# Substitutions in a minibinder against a bacterial DNA-deoxyinosine glycosylase

The chosen site on bacterial DNA-deoxyinosine glycosylase poses a mixed chemical problem: a binder must accommodate arginines and aspartates while covering loops that display leucine, alanine, proline and histidine. All structures and binding outcomes described here were computed, and none was measured.

Target sequence: MSTVRSFPPLAAPDATRLILGSMPGRRSLAQVQYYAHPHNAFWKIMGDLLGFDPQTAYERRCEALGAARVALWDVMATCIRPSSLDADIVEDSIVPNDLAGFLTGHPQIGAIYFNGAKAEHSFLRHVLPALNDTQRTIPRHRLPSTSPAHAGMRFEDKLARWREALTAGSAG

Starting binder, 79 residues: SFRRELERVLERAADSDPREVVREFLRISARYLAEHGDDPEIRRAVERALRYAREYLRRGDEESYENAIEAVYEVLDDI

Computed backbone of the complex, before any changes:
């Protein structure tokens, strides 16, 4: 049986921004850590944007996100993934996380950021129909995936896109 | 080695035409299977990578490219 289960959210009660992936990769599930693949750019990008050393311990990196009021989760709670590839996910098997309930419990979240197109697509298909009218108005932004599979974009270009999106809402 | 050949292509991917990247993966992987491929798990991962590589060459879009690259990283994780 190839059912995989994503992690609980990492979120302080006062989070103002939510970053969503689709389903953790093989290394992340094995280590029980968000974005654990050594070639995933997520922690390098966030370290640059938020001012922490991406080589510090995982728990310290998570604390830095919380201090910056950034929450992490994934769109999918469970799915059948016969291989370790997201391309092989059985679409009809996807059970989404309760993001409507999560957004209700974190009312300061004012922007949602998708780590890649697959997260955005899954959100639009499986989550958006369950959101209330207010939740549907929360601005949504797709960012270039931090996955090493997103191989056609250089790190500096990914960083620039993430920086632009995550700083655009703070015009002050 | 097979690992090093794959890694060299991935290192150049951001600066290369995606079609050429994928053709090189096809060539390297097909040679591996013709000459080796004794480990069933590695063979299965390589065959999956070949399938996604061919799909990219048919579709030519970003999604199929990412699927092919992801499958190559799965091969690297298994070897």
């Amino acid at each position: 049986m190839s059912t995989v289960r994503s992690f609980p959210p990492l979120a302080a009660p006062d989070a103002t921004r939510l970053i969503l992936g689709s389903m953790p990769g093989r290394r992340s599930l094995a280590q029980v850590q968000y974005y654990a693949h050594p070639h995933n750019a997520f922690w390098k990008i966030m370290g640059d944007l938020l001012g922490f050393d991406p080589q510090t311990a995982y728990e310290r990196r998570c604390e830095a996100l919380g201090a910056a009021r950034v929450a992490l989760w994934d769109v999918m709670a469970t799915c059948i993934r016969p291989s370790s590839l997201d391309a092989d996910i059985v679409e009809d098997s996807i059970v989404p996380n309760d993001l409507a309930g999560f957004l209700t419990g974190h009312p300061q979240i004012g922007a949602i950021y998708f780590n890649g197109a697959k997260a955005e697509h899954s959100f639009l298909r499986h989550v958006l129909p369950a959101l209330n009218d207010t939740q549907r108005t929360i601005p949504r932004h797709r960012l270039p995936s931090t996955s090493p599979a997103h191989a056609g974009m250089r790190f500096e270009d990914k960083l620039a896109r993430w920086r632009e999106a995550l700083t655009a809402g703070s015009a002050g | 080695s097979f690992r090093r050949e794959l890694e060299r292509v991935l290192e150049r991917a951001a600066d290369s035409d995606p079609r050429e990247v994928v053709r090189e993966f096809l060539r390297i992987s097909a040679r591996y299977l013709a000459e080796h491929g004794d480990d069933p798990e590695i063979r299965r991962a390589v065959e999956r990578a070949l399938r996604y590589a061919r799909e990219y060459l048919r579709r030519g879009d970003e999604e199929s490219y990412e699927n092919a690259i992801e499958a190559v990283y799965e091969v690297l994780d298994d070897i």

In the starting model, binder helix 4 ran across the site, with Glu70 against target Leu85 and Asp86, and Asp77 and Asp78 paired with target Arg27 and Arg26, respectively. From helix 3, Tyr52 reached target Leu85, Ala87 and Asp88, while the loop after helix 1 met target Ala151 and Arg154. Each variant was made from, and compared with, the baseline: the best design up to that point.

## 1. Ala13→Val, Ala14→Ile

This pair gave a predicted loss. Val13, in helix 1, packed against target Ala151. In the adjoining loop, Ile14 added contact with target Met153 but lacked alanine's backbone hydrogen bond to Ala151. Two β-branched residues may have fitted this turn poorly.

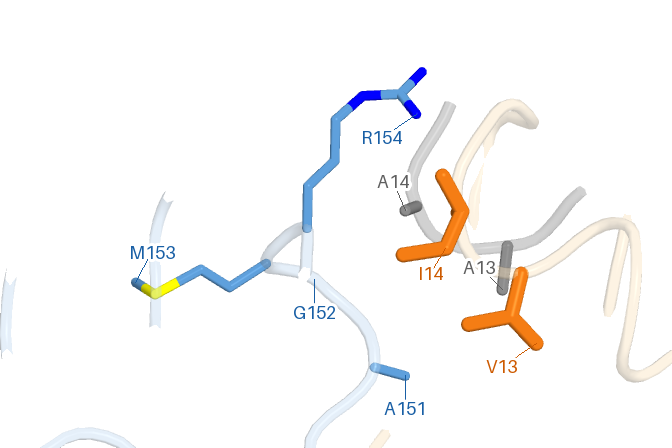
Ala13→Val and Ala14→Ile near target Ala151, Met153 and Arg154, with old side chains gray, new ones orange and target residues blue. In every panel, a dashed line is a polar contact in that particular model; the text goes by what most predictions agree on, which may be fewer bonds.

## 2. Glu62→Leu, Glu66→Gln

With these helix 4 substitutions, the modelled interface deteriorated. Leu62 only grazed the target. Gln66 still lay against target His150, but hydrogen-bonded to the Ala151 backbone instead of the histidine. Binder Ala14 lost its hold on Ala151 and Arg154, which new contacts elsewhere apparently did not offset.

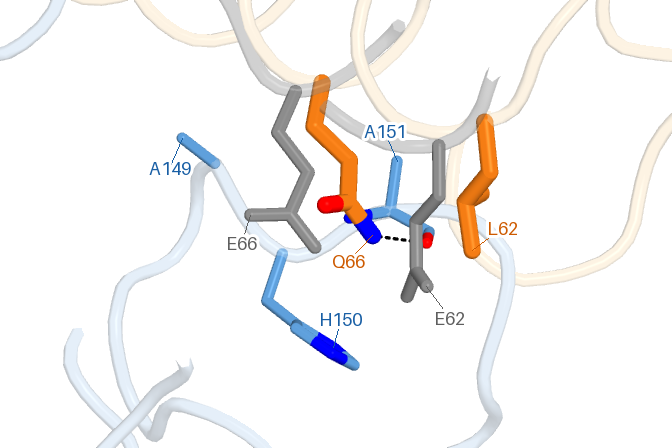
Glu62→Leu and Glu66→Gln beside target Ala149, His150 and Ala151.

## 3. Tyr52→Trp, Glu70→Arg

The predicted loss was large, and the variant could not be placed reliably. Tyr52 had hydrogen-bonded to target Asp88, and Glu70 to the Asp86 backbone. Although arginine removed a like-charge pairing with Asp86, either larger side chain may have crowded this loop.

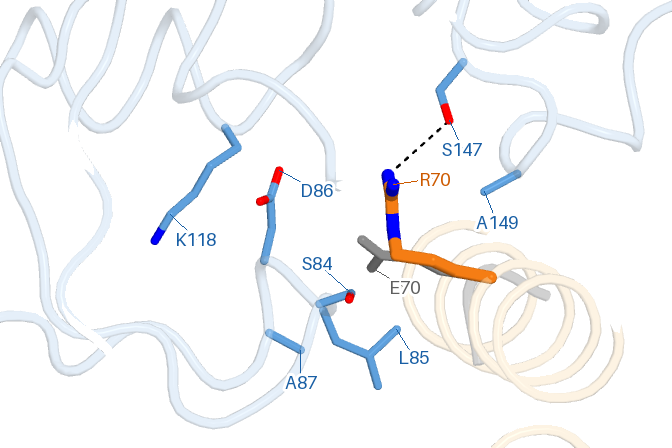
Glu70→Arg near target Leu85, Asp86 and Ala87.

## 4. Tyr65→Met, Ile69→Leu, Glu70→Tyr, Tyr73→Asp

This variant was predicted to bind far more weakly, and its position was uncertain. It replaced the Glu70 carboxylate, reshaped the side chains facing target Ala149 and Ala151, and removed the ring covering target His37 and Pro148. No single cause could be assigned.

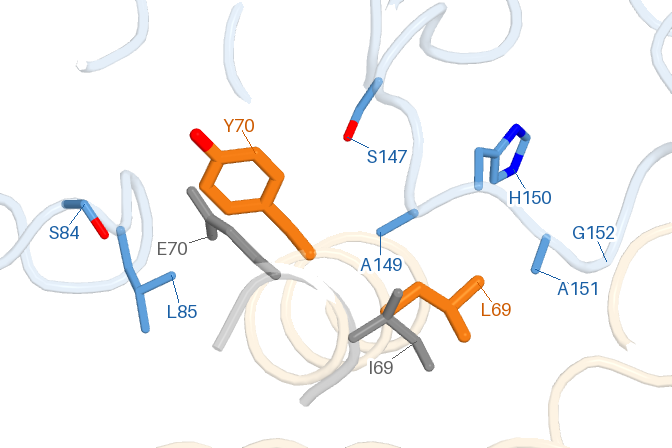
Glu70→Tyr and Ile69→Leu near target Leu85, Ala149 and Ala151.

## 5. Ala13→Leu, Ala14→Pro

Predicted binding was essentially unchanged, and the baseline stood. Leu13 rested on target Ala151, and Pro14 on Gly152 and Arg154. The backbone hydrogen bond at position 14 disappeared, so it seems replaceable, perhaps by this packing or by a new salt bridge between binder Glu74 and target Arg26.

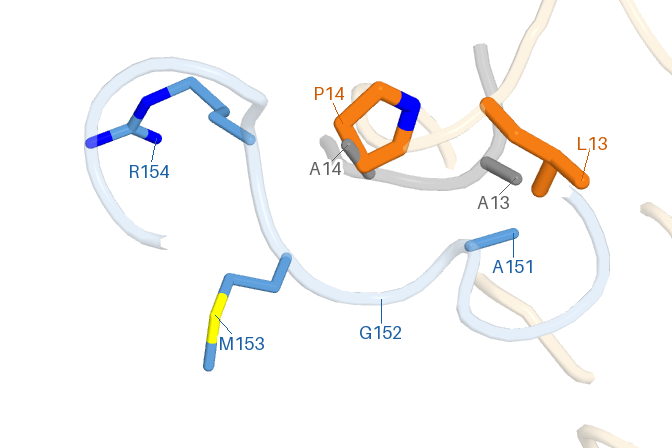
Ala13→Leu and Ala14→Pro beside target Ala151, Gly152 and Arg154.

## 6. Ala13→Arg, Arg48→Pro, Glu62→Phe, Asp77→Pro

The modelled interface deteriorated sharply, leaving no dependable arrangement. Arg48 had lain against target Ser83 and Leu85, and Asp77 had paired with target Arg27. Besides removing those side chains, the prolines may have disrupted helices 3 and 4, since proline cannot donate a backbone hydrogen bond.

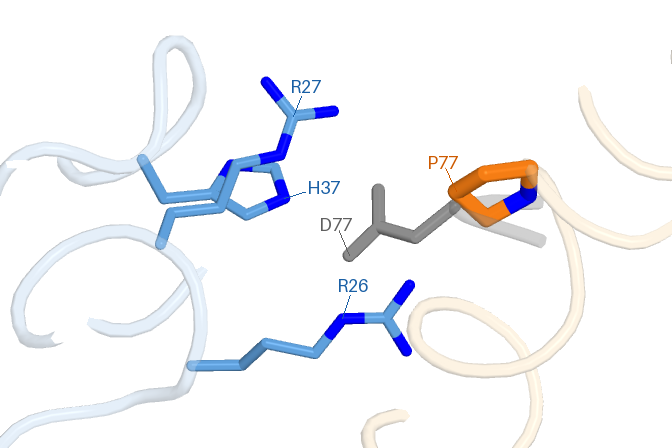
Asp77→Pro near target Arg26, Arg27 and His37, with the variant overlaid on the earlier design's pose.

## 7. Tyr65→Phe

This substitution was about neutral in the prediction and was not retained. The helix 4 tyrosine had skimmed target Ala151 and Gly152, whereas phenylalanine settled against Ala151. The hydroxyl appeared dispensable.

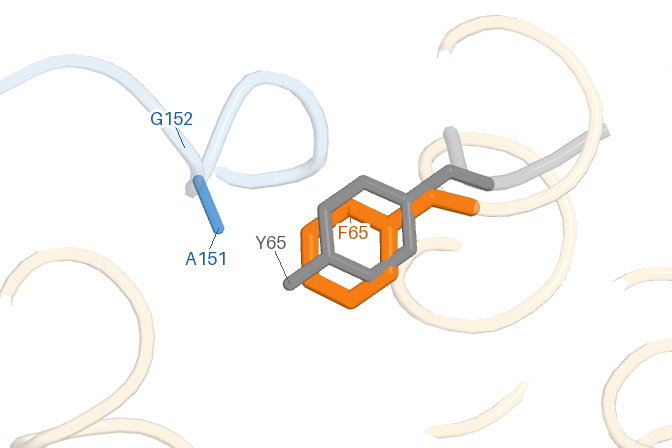
Tyr65→Phe beside target Ala151 and Gly152.

## 8. Glu66→Ile, Glu74→Asp

A predicted gain made this variant the baseline. Ile66 exchanged a hydrogen bond to target His150 for packing across Ala149 and His150. The shorter Asp74 gave up a hydrogen bond to target Ser84, stayed against Leu85 and formed a salt bridge with Arg26. Either the nonpolar cover or the charge pairing could have been responsible.

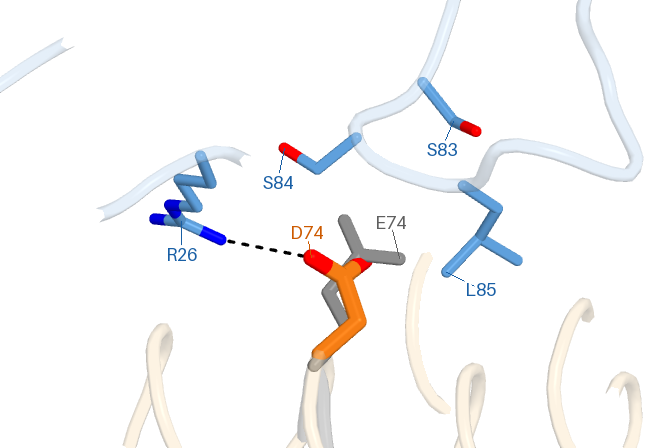
Glu74→Asp near target Arg26, Ser84 and Leu85.

## 9. Ile69→Met

The modelled interface improved, and Met69 was carried forward. Methionine made less contact with target Ala149 and Ala151 than isoleucine had, and binder Ile66 drew away from Ala149 and His150. However, binder Leu10 and Ala13 now packed on Ala151, and Ala14 on Met153. The flexible, unbranched side chain may have let helix 1 settle closer.

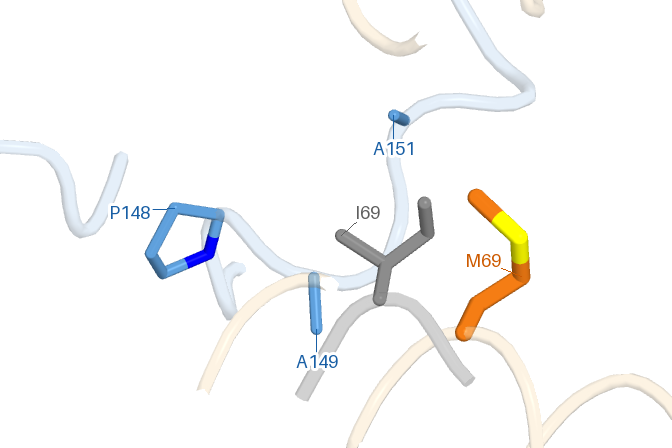
Ile69→Met beside target Pro148, Ala149 and Ala151.

## 10. Asn67→His

The histidine variant was predicted to bind more weakly. Both residues touched target Ala87 from helix 4, but only the baseline's asparagine hydrogen-bonded to target Lys118. The bulkier ring may have been unable to present an acceptor in the same place.

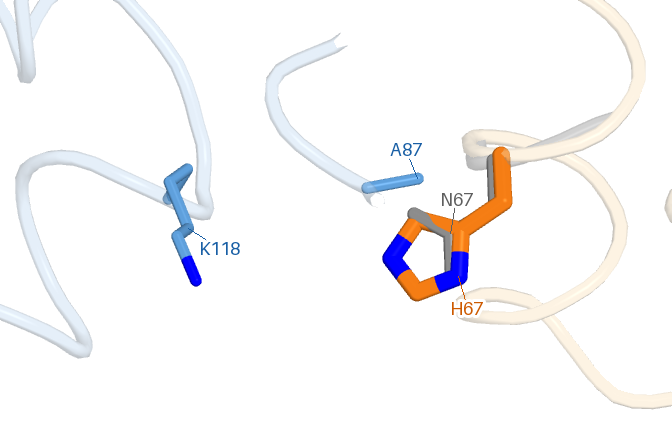
Asn67→His with target Ala87 and Lys118.

## 11. Glu70→Asp

Shortening this side chain brought a predicted loss. Glutamate had hydrogen-bonded to the backbone of target Asp86 and Ala87; aspartate only packed against Leu85 and Ala149. The helix 1 contacts with target Ala151 also lapsed. Because charge was conserved, reach was probably what mattered.

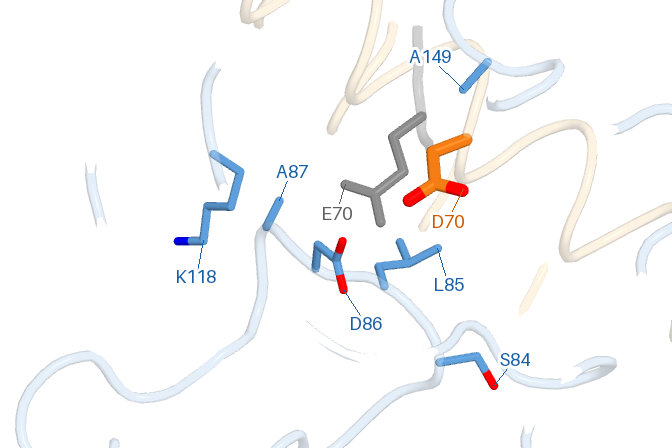
Glu70→Asp near target Leu85, Asp86, Ala87 and Ala149.

## 12. Tyr65→Phe, Ile66→Met

Together these caused the modelled interface to deteriorate. Met66 reached target His150, whereas Ile66 had only brushed Ala117 and Lys118. Phe65 found no stable partner, however, and binder Glu62 lost a salt bridge with target Arg142, which may have outweighed the added packing.

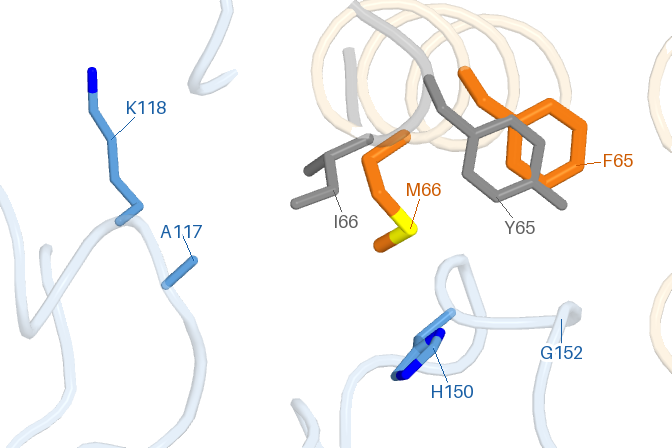
Tyr65→Phe and Ile66→Met near target Lys118, His150 and Gly152.

## 13. Glu55→Arg

The charge reversal left predicted binding about level, and it was not kept. Neither side chain at this helix 3 position engaged the target consistently.

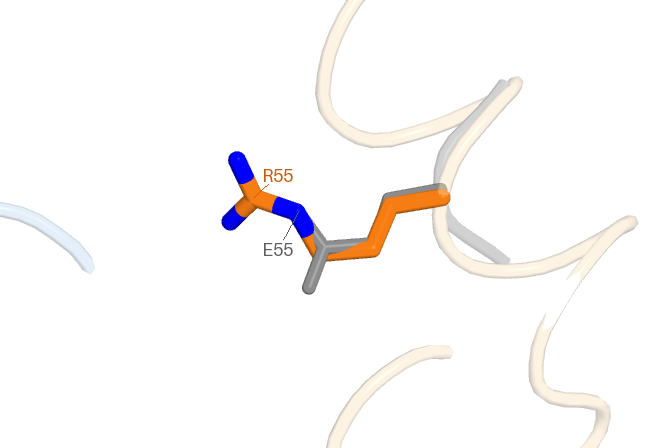
Glu55→Arg, with no target residue close enough to be drawn.

## 14. Tyr52→Phe, Glu70→Phe

A large predicted loss followed, with no trustworthy placement of the binder. The substitutions removed the tyrosine hydroxyl and glutamate carboxylate from positions that had hydrogen-bonded to target Asp86, Ala87 and Asp88. Nonpolar rings presumably could not satisfy that polar stretch, although their separate effects were unresolved.

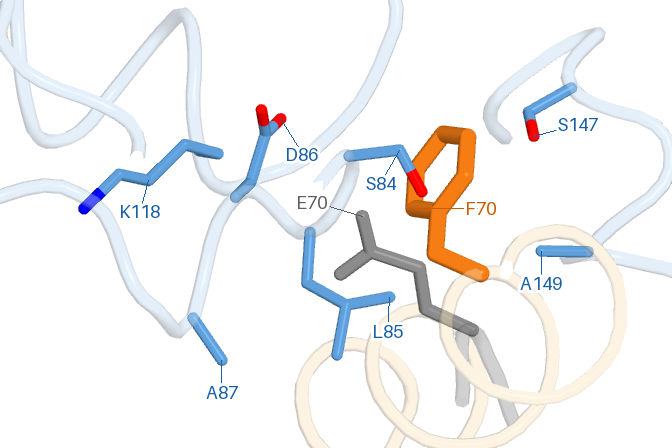
Glu70→Phe near target Leu85, Asp86 and Ala87.

## 15. Phe25→Leu, Tyr65→Phe, Ile66→Met, Met69→Ile

This combination was predicted to bind more tightly and became the baseline. Phe65 packed on target Ala151, Met66 on Ala149 and His150, and the restored Ile69 on both alanines. Binder Tyr73 also reached target His39. Leu25, in helix 2, stayed clear of the target, as phenylalanine had.

Phe65 and Met66 had accompanied a predicted loss in variant 12, so the difference lay with Ile69, Leu25 or both. Plausibly, positions 65, 66 and 69 fitted the target loop as a unit.

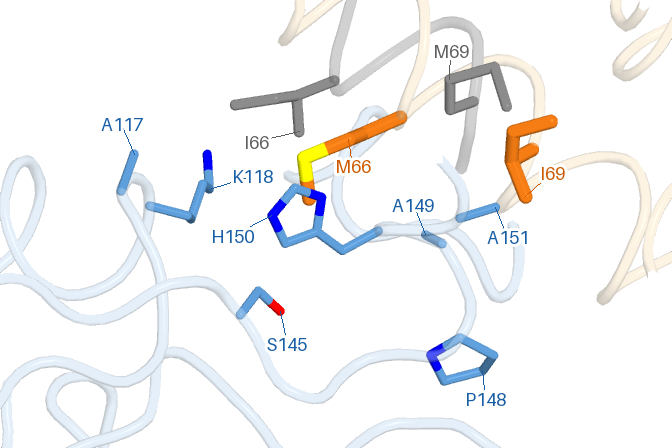
Met69→Ile and Ile66→Met near target Ala149, His150 and Ala151.

## What the predictions favor

Variant 15 was the best design overall, with a confidently modelled interface and a large predicted gain over the start. Its net substitutions were Phe25→Leu, Tyr65→Phe, Glu66→Met and Glu74→Asp.

Final binder: SFRRELERVLERAADSDPREVVRELLRISARYLAEHGDDPEIRRAVERALRYAREYLRRGDEESFMNAIEAVYDVLDDI

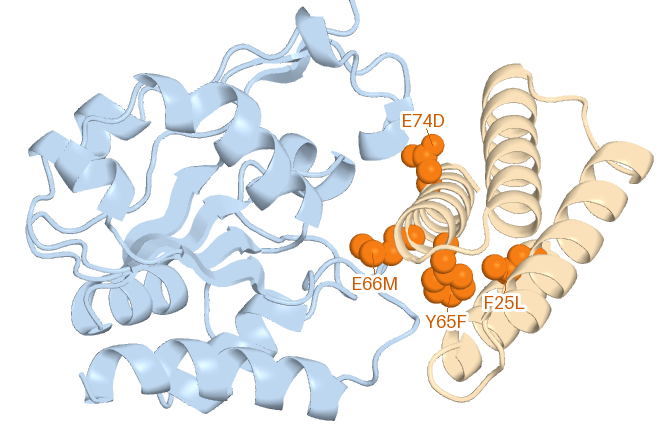
The final complex, with the target pale blue, the binder pale orange and side chains that differ from the start as orange spheres.

The predictions favored a glutamate at binder position 70, long enough to reach the target Asp86 backbone despite the nearby like charge, and an asparagine over histidine at 67. Tyr52 supplied both packing and hydrogen bonding along target Leu85, Ala87 and Asp88, though it was never varied alone.

The best model faced target Arg26 and Arg27 with aspartates at binder positions 74, 77 and 78, and Arg154 with Asp15. Binder Tyr73 covered target His37, His39 and Pro148. Target Ala149 to Ala151 suited nonpolar side chains at binder positions 65, 66 and 69, best chosen together.

The results argued against shortening or enlarging Glu70 and, less directly because they came in combinations, against prolines within helices 3 and 4 or paired β-branched residues at positions 13 and 14.